# Designing a minibinder against a bacterial helix-turn-helix transcriptional regulator

Target sequence: MASEKDAHIGRRLLQARVSKGLSQDDLGSMVGVSFQQIQKYEKGLNRIGSGRLWDLSVALGVPIAYFFEGLADRGKTATSASELADTRVTHSMVEVARAFGAIEDTNVKSSFLRLLKATSGKV

Starting binder: SKYAEILRRLLEEAVKSPLSNYEFYKMLKKSEEFKEISKELGIPIRSFVLIMIALKNEIKERLSQ

A model of the two together, with the target as the first chain:
């Protein structure tokens, strides 16, 4: 288990939550976990799955790469992970915004919402 | 459909206002219009709220040039 990475991500989570003025209960309510779970995340005691980390980044209004900044003190892997995280977050958010913003037709918008539901279970 | 218009209106108002993401979350969870859309489309309300917040964040970021 990689607890050093979990501790770093948890510290960034705490910093973002406090800077936004949210209690652990407030943030947990937004992403569907207890305040105890938020507390464990912040202490690095539980790993945060990628889907949960995305939800947290959305709720906190920070890019997903925020959680990884400063994780690697050196090394190509850390740099590549940061660049990769930025690419994935940017692509996902641009895709969602582009798709929703391009939906002027009500039938297309309905299909888009069904697609979002389907991708949570399949793609 | 009227759902797309309702969603667009909610996003426009959120982008124009100083609402925090938590305040927007609370507003959406209390909105009967939003809850009805969530139920009819079969999208869990919390997931749907987070999608709306993600869209608000993106739009605000692009407008803040």
């Amino acid at each position: 288990m990689a607890s050093e990475k979990d501790a770093h991500i948890g510290r960034r989570l705490l910093q973002a939550r406090v800077s936004k003025g949210l209690s652990q209960d407030d943030l947990g309510s937004m992403v569907g976990v207890s305040f105890q779970q938020i507390q464990k995340y912040e202490k690095g005691l539980n790993r945060i799955g990628s889907g949960r980390l995305w939800d947290l980044s959305v709720a906190l209004g920070v890019p997903i790469a925020y959680f990884f900044e400063g994780l690697a003190d050196r090394g190509k892997t850390a740099t590549s992970a940061s660049e990769l995280a930025d690419t994935r977050v940017t692509h996902s958010m641009v895709e969602v915004a582009r798709a929703f913003g391009a939906i002027e037709d009500t039938n297309v918008k309905s299909s888009f919402l069904r697609l979002l539901k389907a991708t949570s279970g399949k793609v | 459909s009227k759902y797309a218009e309702i969603l667009r209106r909610l996003l426009e108002e959120a982008v124009k206002s100083p609402l925090s993401n938590y305040e927007f979350y609370k507003m959406l969870k209390k909105s009967e219009e939003f809850k009805e859309i969530s139920k009819e489309l079969g999208i869990p309300i919390r997931s749907f709220v987070l999608i709306m917040i993600a869209l608000k964040n993106e739009i605000k970021e692009r407008l803040s040039q």

All structures and outcomes here are computed, and none has been measured in the laboratory.

## Tyr22Val

Problem: Would the Tyr22Val variant of the binder be a stronger or weaker candidate?

Solution: Weaker, by prediction. In binder helix 2, Tyr22 lies against target Leu22, Asp26 and Met30 and hydrogen-bonds to Asp26. The smaller valine loses that bond and the Leu22 contact. A new salt bridge from binder Lys26 to target Asp26 apparently cannot compensate, so the starting binder remains the working design.

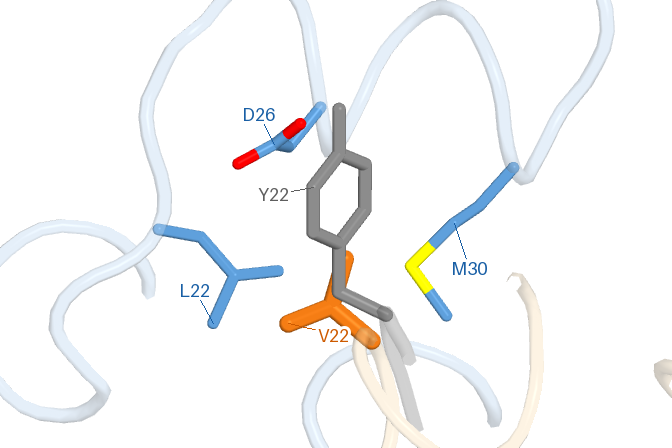
Tyr22Val beside target Leu22, Asp26 and Met30, with the old side chain gray, the new one orange and target residues blue. Here and below, any dashes link polar atoms that lie close in one sampled model; the discussion ignores those that don't recur across predictions.

## Ile45Leu and Ile51Tyr

Problem: True or false: Ile45Leu with Ile51Tyr strengthens predicted binding.

Solution: True. Neither helix 4 isoleucine has a steady target contact, nor does the new leucine, but Tyr51 reaches target Ala99 as the pose shifts. The added nonpolar contact may help, though neither replacement is tested alone. Both enter the working design.

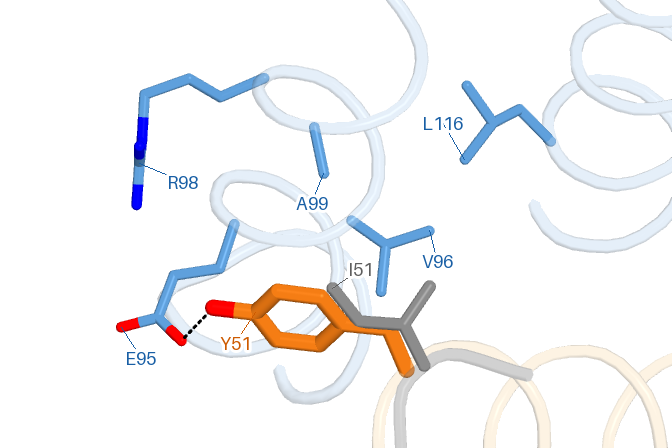
Ile51Tyr with target Glu95, Val96, Arg98, Ala99 and Leu116.

## Phe48Met and Ala54Ser

Problem: Does binding get worse or better with Phe48Met and Ala54Ser?

Solution: Neither, the prediction suggests. Binder position 48 makes no steady target contact either way. Serine at 54 keeps alanine's contact with target Val58 but loses Trp54, while binder Leu7 gains target Phe112. These changes may cancel, and the working design stays.

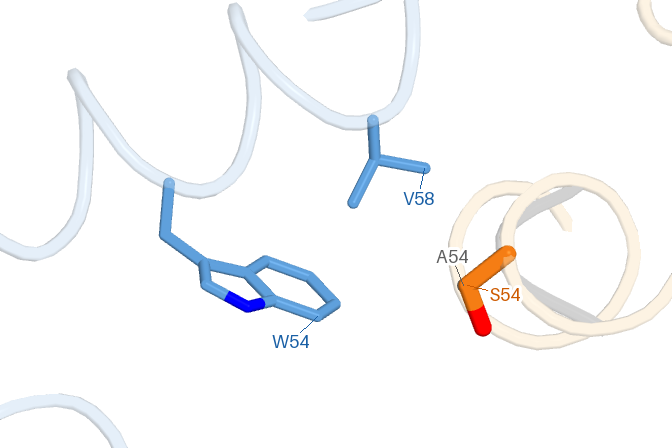
Ala54Ser with target Trp54 and Val58, the old binder overlaid on the new pose.

## Leu55Met and Glu58Leu

Problem: Say we engineer Leu55Met and Glu58Leu into helix 4. Gain, loss, or no real change?

Solution: No real change is predicted. Binder position 55 trades target Phe112 for Leu116, one hydrophobic partner for another. Position 58 only grazes the target, at Arg88 before and Ser92 after. Neither replacement is kept.

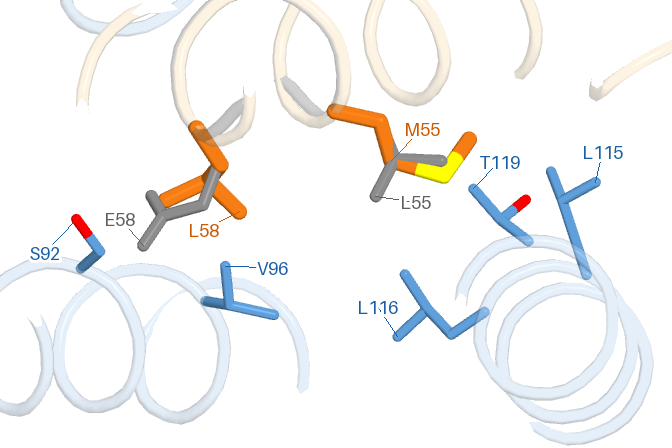
Leu55Met and Glu58Leu near target Val96, Leu115 and Leu116, the old binder overlaid on the new pose.

## Tyr22Phe and Tyr51Arg

Problem: Categorise Tyr22Phe with Tyr51Arg: affinity-enhancing, affinity-reducing, or affinity-neutral.

Solution: Affinity-enhancing, as modelled. Phenylalanine still covers target Leu22, Asp26 and Met30, suggesting that the ring matters more than tyrosine's hydrogen bond. Arg51 gives up target Ala99 and merely brushes Met93 and Val96, while binder Ala54 loses target Trp54. These contacts do not explain the gain. Both replacements join the working design.

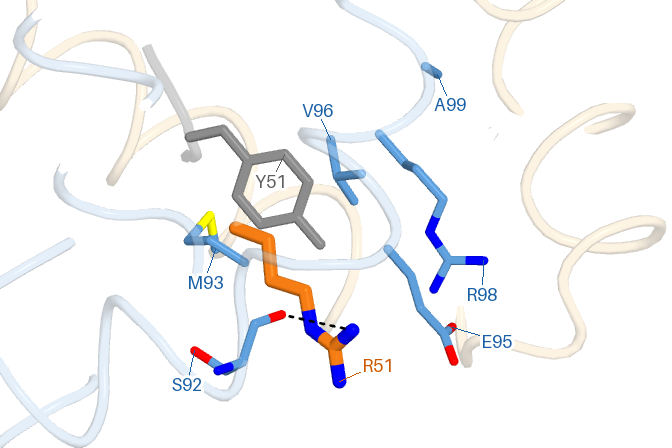
Tyr51Arg with target Met93, Glu95, Val96 and Ala99.

## Leu11Phe and Glu58Ala

Problem: Characterise the binding outcome of Leu11Phe with Glu58Ala.

Solution: Predicted binding is impaired. In helix 1, Leu11 rests against target Phe100, whereas phenylalanine finds no steady partner. Binder position 58 has none before or after. The binder adopts a different pose, perhaps because the bulkier ring fits poorly, and the pair is dropped.

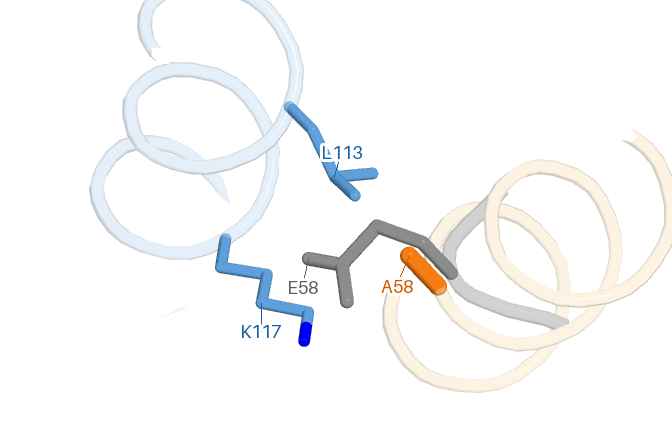
Glu58Ala with target Leu113 and Lys117, the old binder overlaid on the new pose.

## Tyr25Ile

Problem: Would Tyr25Ile make a stronger or weaker candidate?

Solution: Far weaker, by prediction. From helix 2, Tyr25 hydrogen-bonds to the backbone of target Ser29 and leans on Met30. With isoleucine, no reliable binding arrangement emerges, plausibly because it lacks both the reach and the hydroxyl. Tyrosine stays.

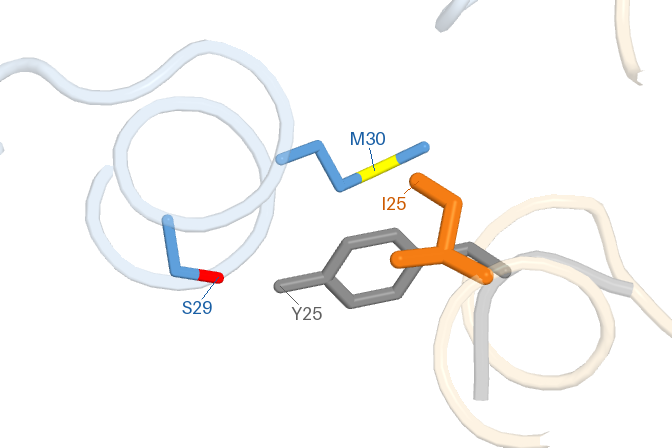
Tyr25Ile with target Ser29 and Met30.

## Arg46Asn and Arg51Tyr

Problem: True or false: Arg46Asn with Arg51Tyr strengthens predicted binding.

Solution: False; it weakens. Binder Arg46 bonds to the backbone of target Ser29 and stretches along Met30, Val31 and Gly32. The shorter asparagine offers only a backbone bond to Met30. Binder Tyr51 and Ala54 gain target Trp54, but binder Leu55 leaves target Phe100. The lost packing may outweigh the gains, and both arginines stay.

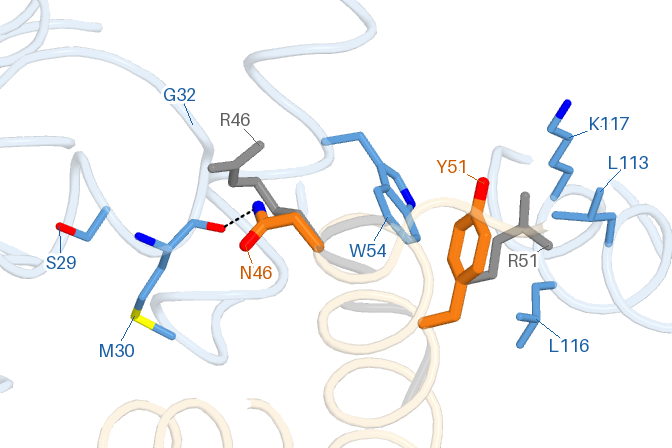
Arg46Asn and Arg51Tyr with target Ser29, Met30, Gly32 and Trp54, the old binder overlaid on the new pose.

## Leu50Trp

Problem: Does binding get worse or better with Leu50Trp?

Solution: Much worse, the prediction suggests. In helix 4, Leu50 sits against target Asp55. With tryptophan the binder cannot be placed with confidence, probably because the large ring lacks room. Leucine stays.

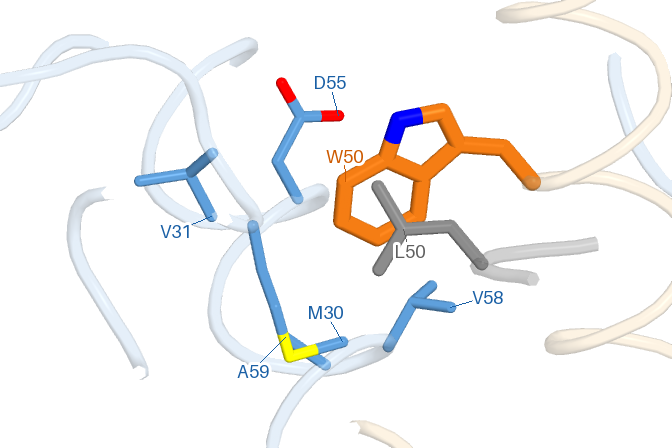
Leu50Trp with target Met30, Val31, Asp55, Val58 and Ala59.

## Phe22Trp and Phe48Trp

Problem: Say we introduce Phe22Trp and Phe48Trp. Gain, loss, or no real change?

Solution: A large predicted loss. Binder Trp22 keeps target Leu22, Asp26 and Met30 and adds Ser29, while position 48 still has no steady partner. Binder Leu50 also gains target Val58. The contacts do not account for the loss, though either ring could strain the binder's own packing. Neither is kept.

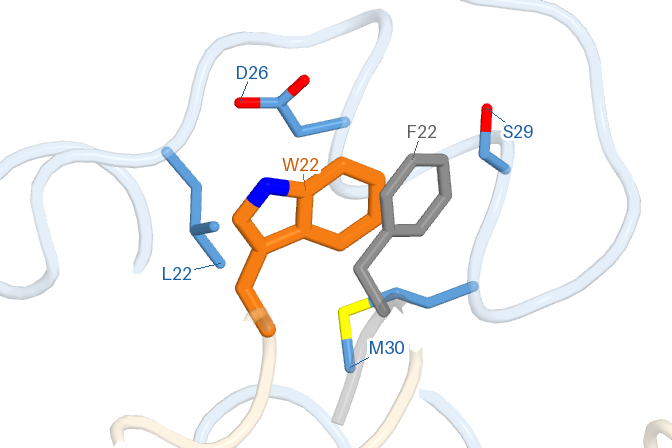
Phe22Trp with target Leu22, Asp26, Ser29 and Met30.

## Phe48Val and Ala54Asp

Problem: Categorise Phe48Val with Ala54Asp: affinity-enhancing, affinity-reducing, or affinity-neutral.

Solution: Strongly affinity-reducing, as modelled. Val48 skims target Phe112, and Asp54 puts a charge against hydrophobic target Val58, a likely penalty. In the shifted pose, binder Ile37 and Leu50 gain contacts, but binder Arg46 loses its bond to target Ser29. The pair is discarded.

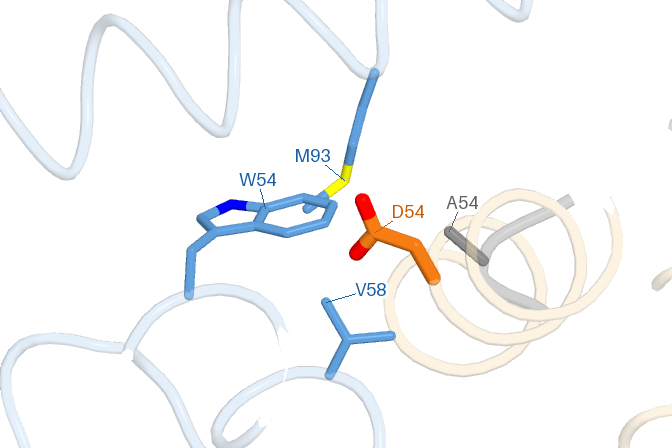
Ala54Asp with target Trp54, Val58 and Met93.

## Arg46Gln

Problem: Characterise the binding outcome of Arg46Gln.

Solution: Predicted binding is impaired. Glutamine bonds to the backbone of target Ser29 and Met30 but loses arginine's packing along Met30, Val31 and Gly32. As with asparagine, hydrogen bonding seems a poor substitute for the long side chain. Arginine stays.

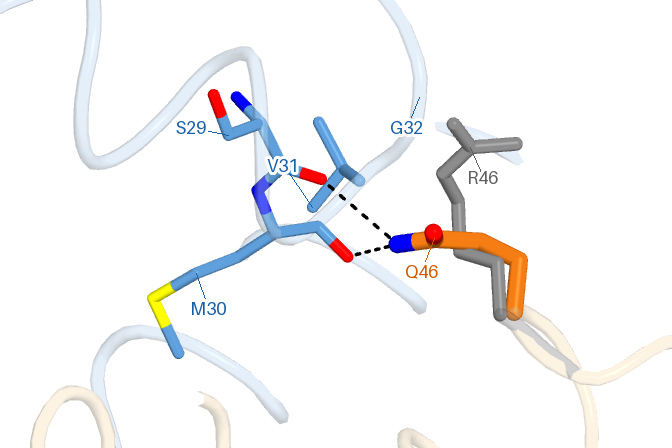
Arg46Gln with target Ser29, Met30, Val31 and Gly32, the old binder overlaid on the new pose.

## Leu7Ser and Glu58Leu

Problem: Would Leu7Ser with Glu58Leu make a stronger or weaker candidate?

Solution: Weaker, by prediction. The small, polar serine loses the contact that Leu7, in helix 1, makes with target Phe100, and binder Leu55 loses it too. Binder Leu58 newly meets target Val89, apparently too little compensation for uncovering that ring. The working design stands.

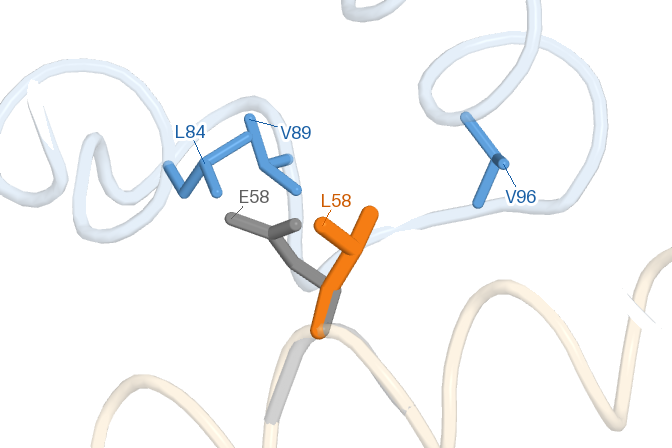
Glu58Leu with target Leu84, Val89 and Val96, the old binder overlaid on the new pose.

## Ile53Thr and Leu55Pro

Problem: True or false: Ile53Thr with Leu55Pro strengthens predicted binding.

Solution: False; it weakens sharply. Binder Ile53 and Leu55 touch target Val58 and Phe100, respectively, and the variant yields no dependable pose. Threonine is less hydrophobic and proline tends to break helices, so either could be responsible. Both are rejected.

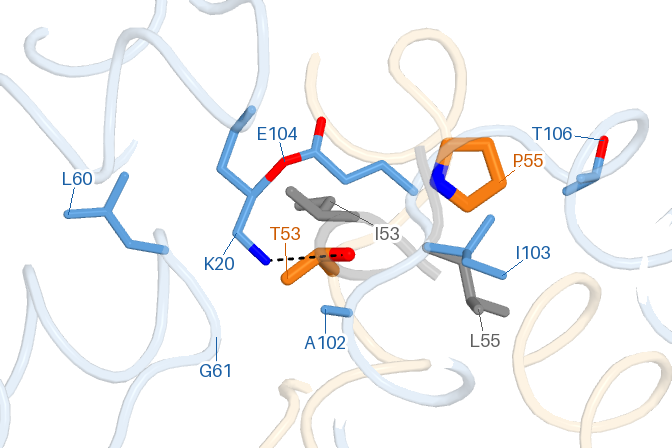
Ile53Thr and Leu55Pro with target Leu60, Gly61, Ala102 and Ile103.

## Leu50Ile and Asn57Glu

Problem: Does binding get worse or better with Leu50Ile and Asn57Glu?

Solution: Much worse, the prediction suggests. Ile50 keeps target Asp55 and adds Val58. Binder Asn57 hydrogen-bonds to the backbone of target Val58, whereas glutamate only glances off Gly61. Losing the amide donor is a plausible cause, though it is not isolated. Neither replacement is kept.

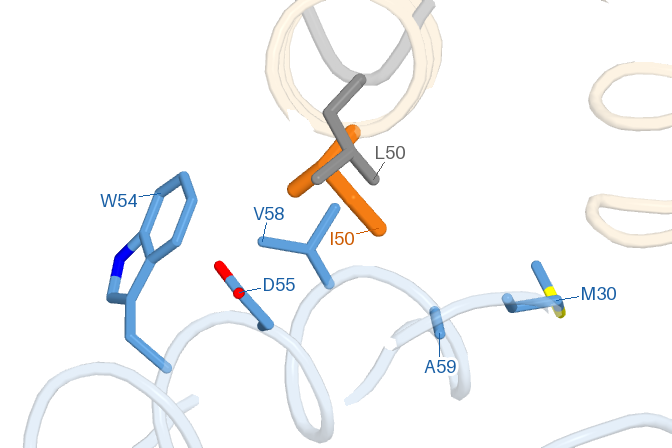
Leu50Ile with target Met30, Trp54, Asp55, Val58 and Ala59.

## Ile53Asp

Problem: Say we engineer in Ile53Asp. Gain, loss, or no real change?

Solution: A large predicted loss. Isoleucine gives target Val58 a nonpolar partner, while aspartate leaves the pose uncertain. Burying a charge there is probably costly, so isoleucine stays.

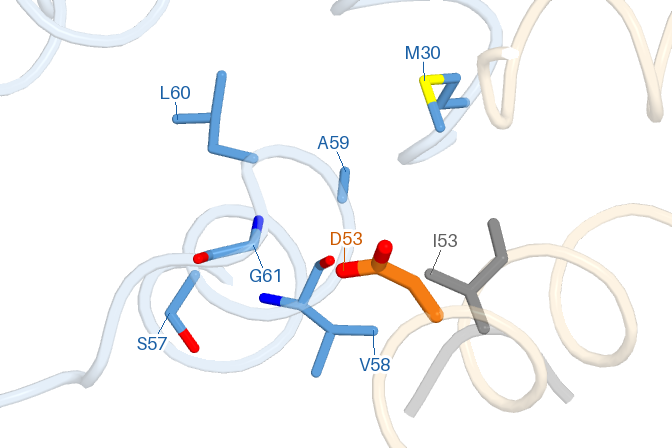
Ile53Asp with target Val58, Ala59 and Leu60, the variant overlaid on the earlier pose.

## Leu55Ile

Problem: Categorise Leu55Ile: affinity-enhancing, affinity-reducing, or affinity-neutral.

Solution: Affinity-enhancing, as modelled. As the pose shifts, binder position 55 moves from target Phe100 to Phe112. Leucine also reached Phe112 in an earlier design, so the gain may reflect isoleucine's branched shape more than its partner. It enters the working design.

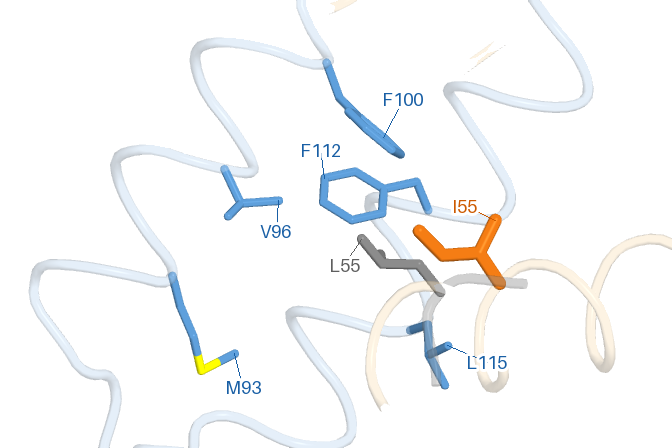
Leu55Ile with target Met93, Val96, Phe100, Phe112 and Leu115.

## What this target wants from a binder

The best design carries Tyr22Phe, Ile45Leu, Ile51Arg and Leu55Ile. It is predicted to bind far better than the start, with a confidently modelled interface.

Final binder: SKYAEILRRLLEEAVKSPLSNFEFYKMLKKSEEFKEISKELGIPLRSFVLRMIAIKNEIKERLSQ

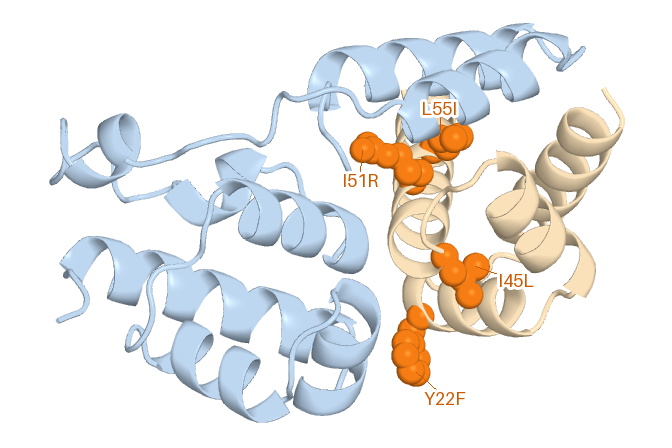
The final complex, with the target pale blue, the binder pale orange and side chains that differ from the start as orange spheres.

Around target Met30, the predictions favor phenylalanine at binder position 22, with Tyr25 and the long Arg46 combining packing with bonds to the target's Ser29 backbone. Around target Asp55 and Val58, they favor leucine at 50, hydrophobic isoleucine at 53 and a small, uncharged residue at 54, while binder Asn21 and Asn57 supply hydrogen bonds to the target backbone. Target Phe100 and Phe112 suit aliphatic partners, here binder Leu7 and Ile55.

The predictions argue against shorter side chains at binder positions 22, 25 and 46, tryptophan at 50 and aspartate at 53. On the weaker evidence of paired replacements, they also disfavor acidic residues at 54 and 57, serine at 7, phenylalanine at 11, proline at 55 and tryptophans at 22 and 48.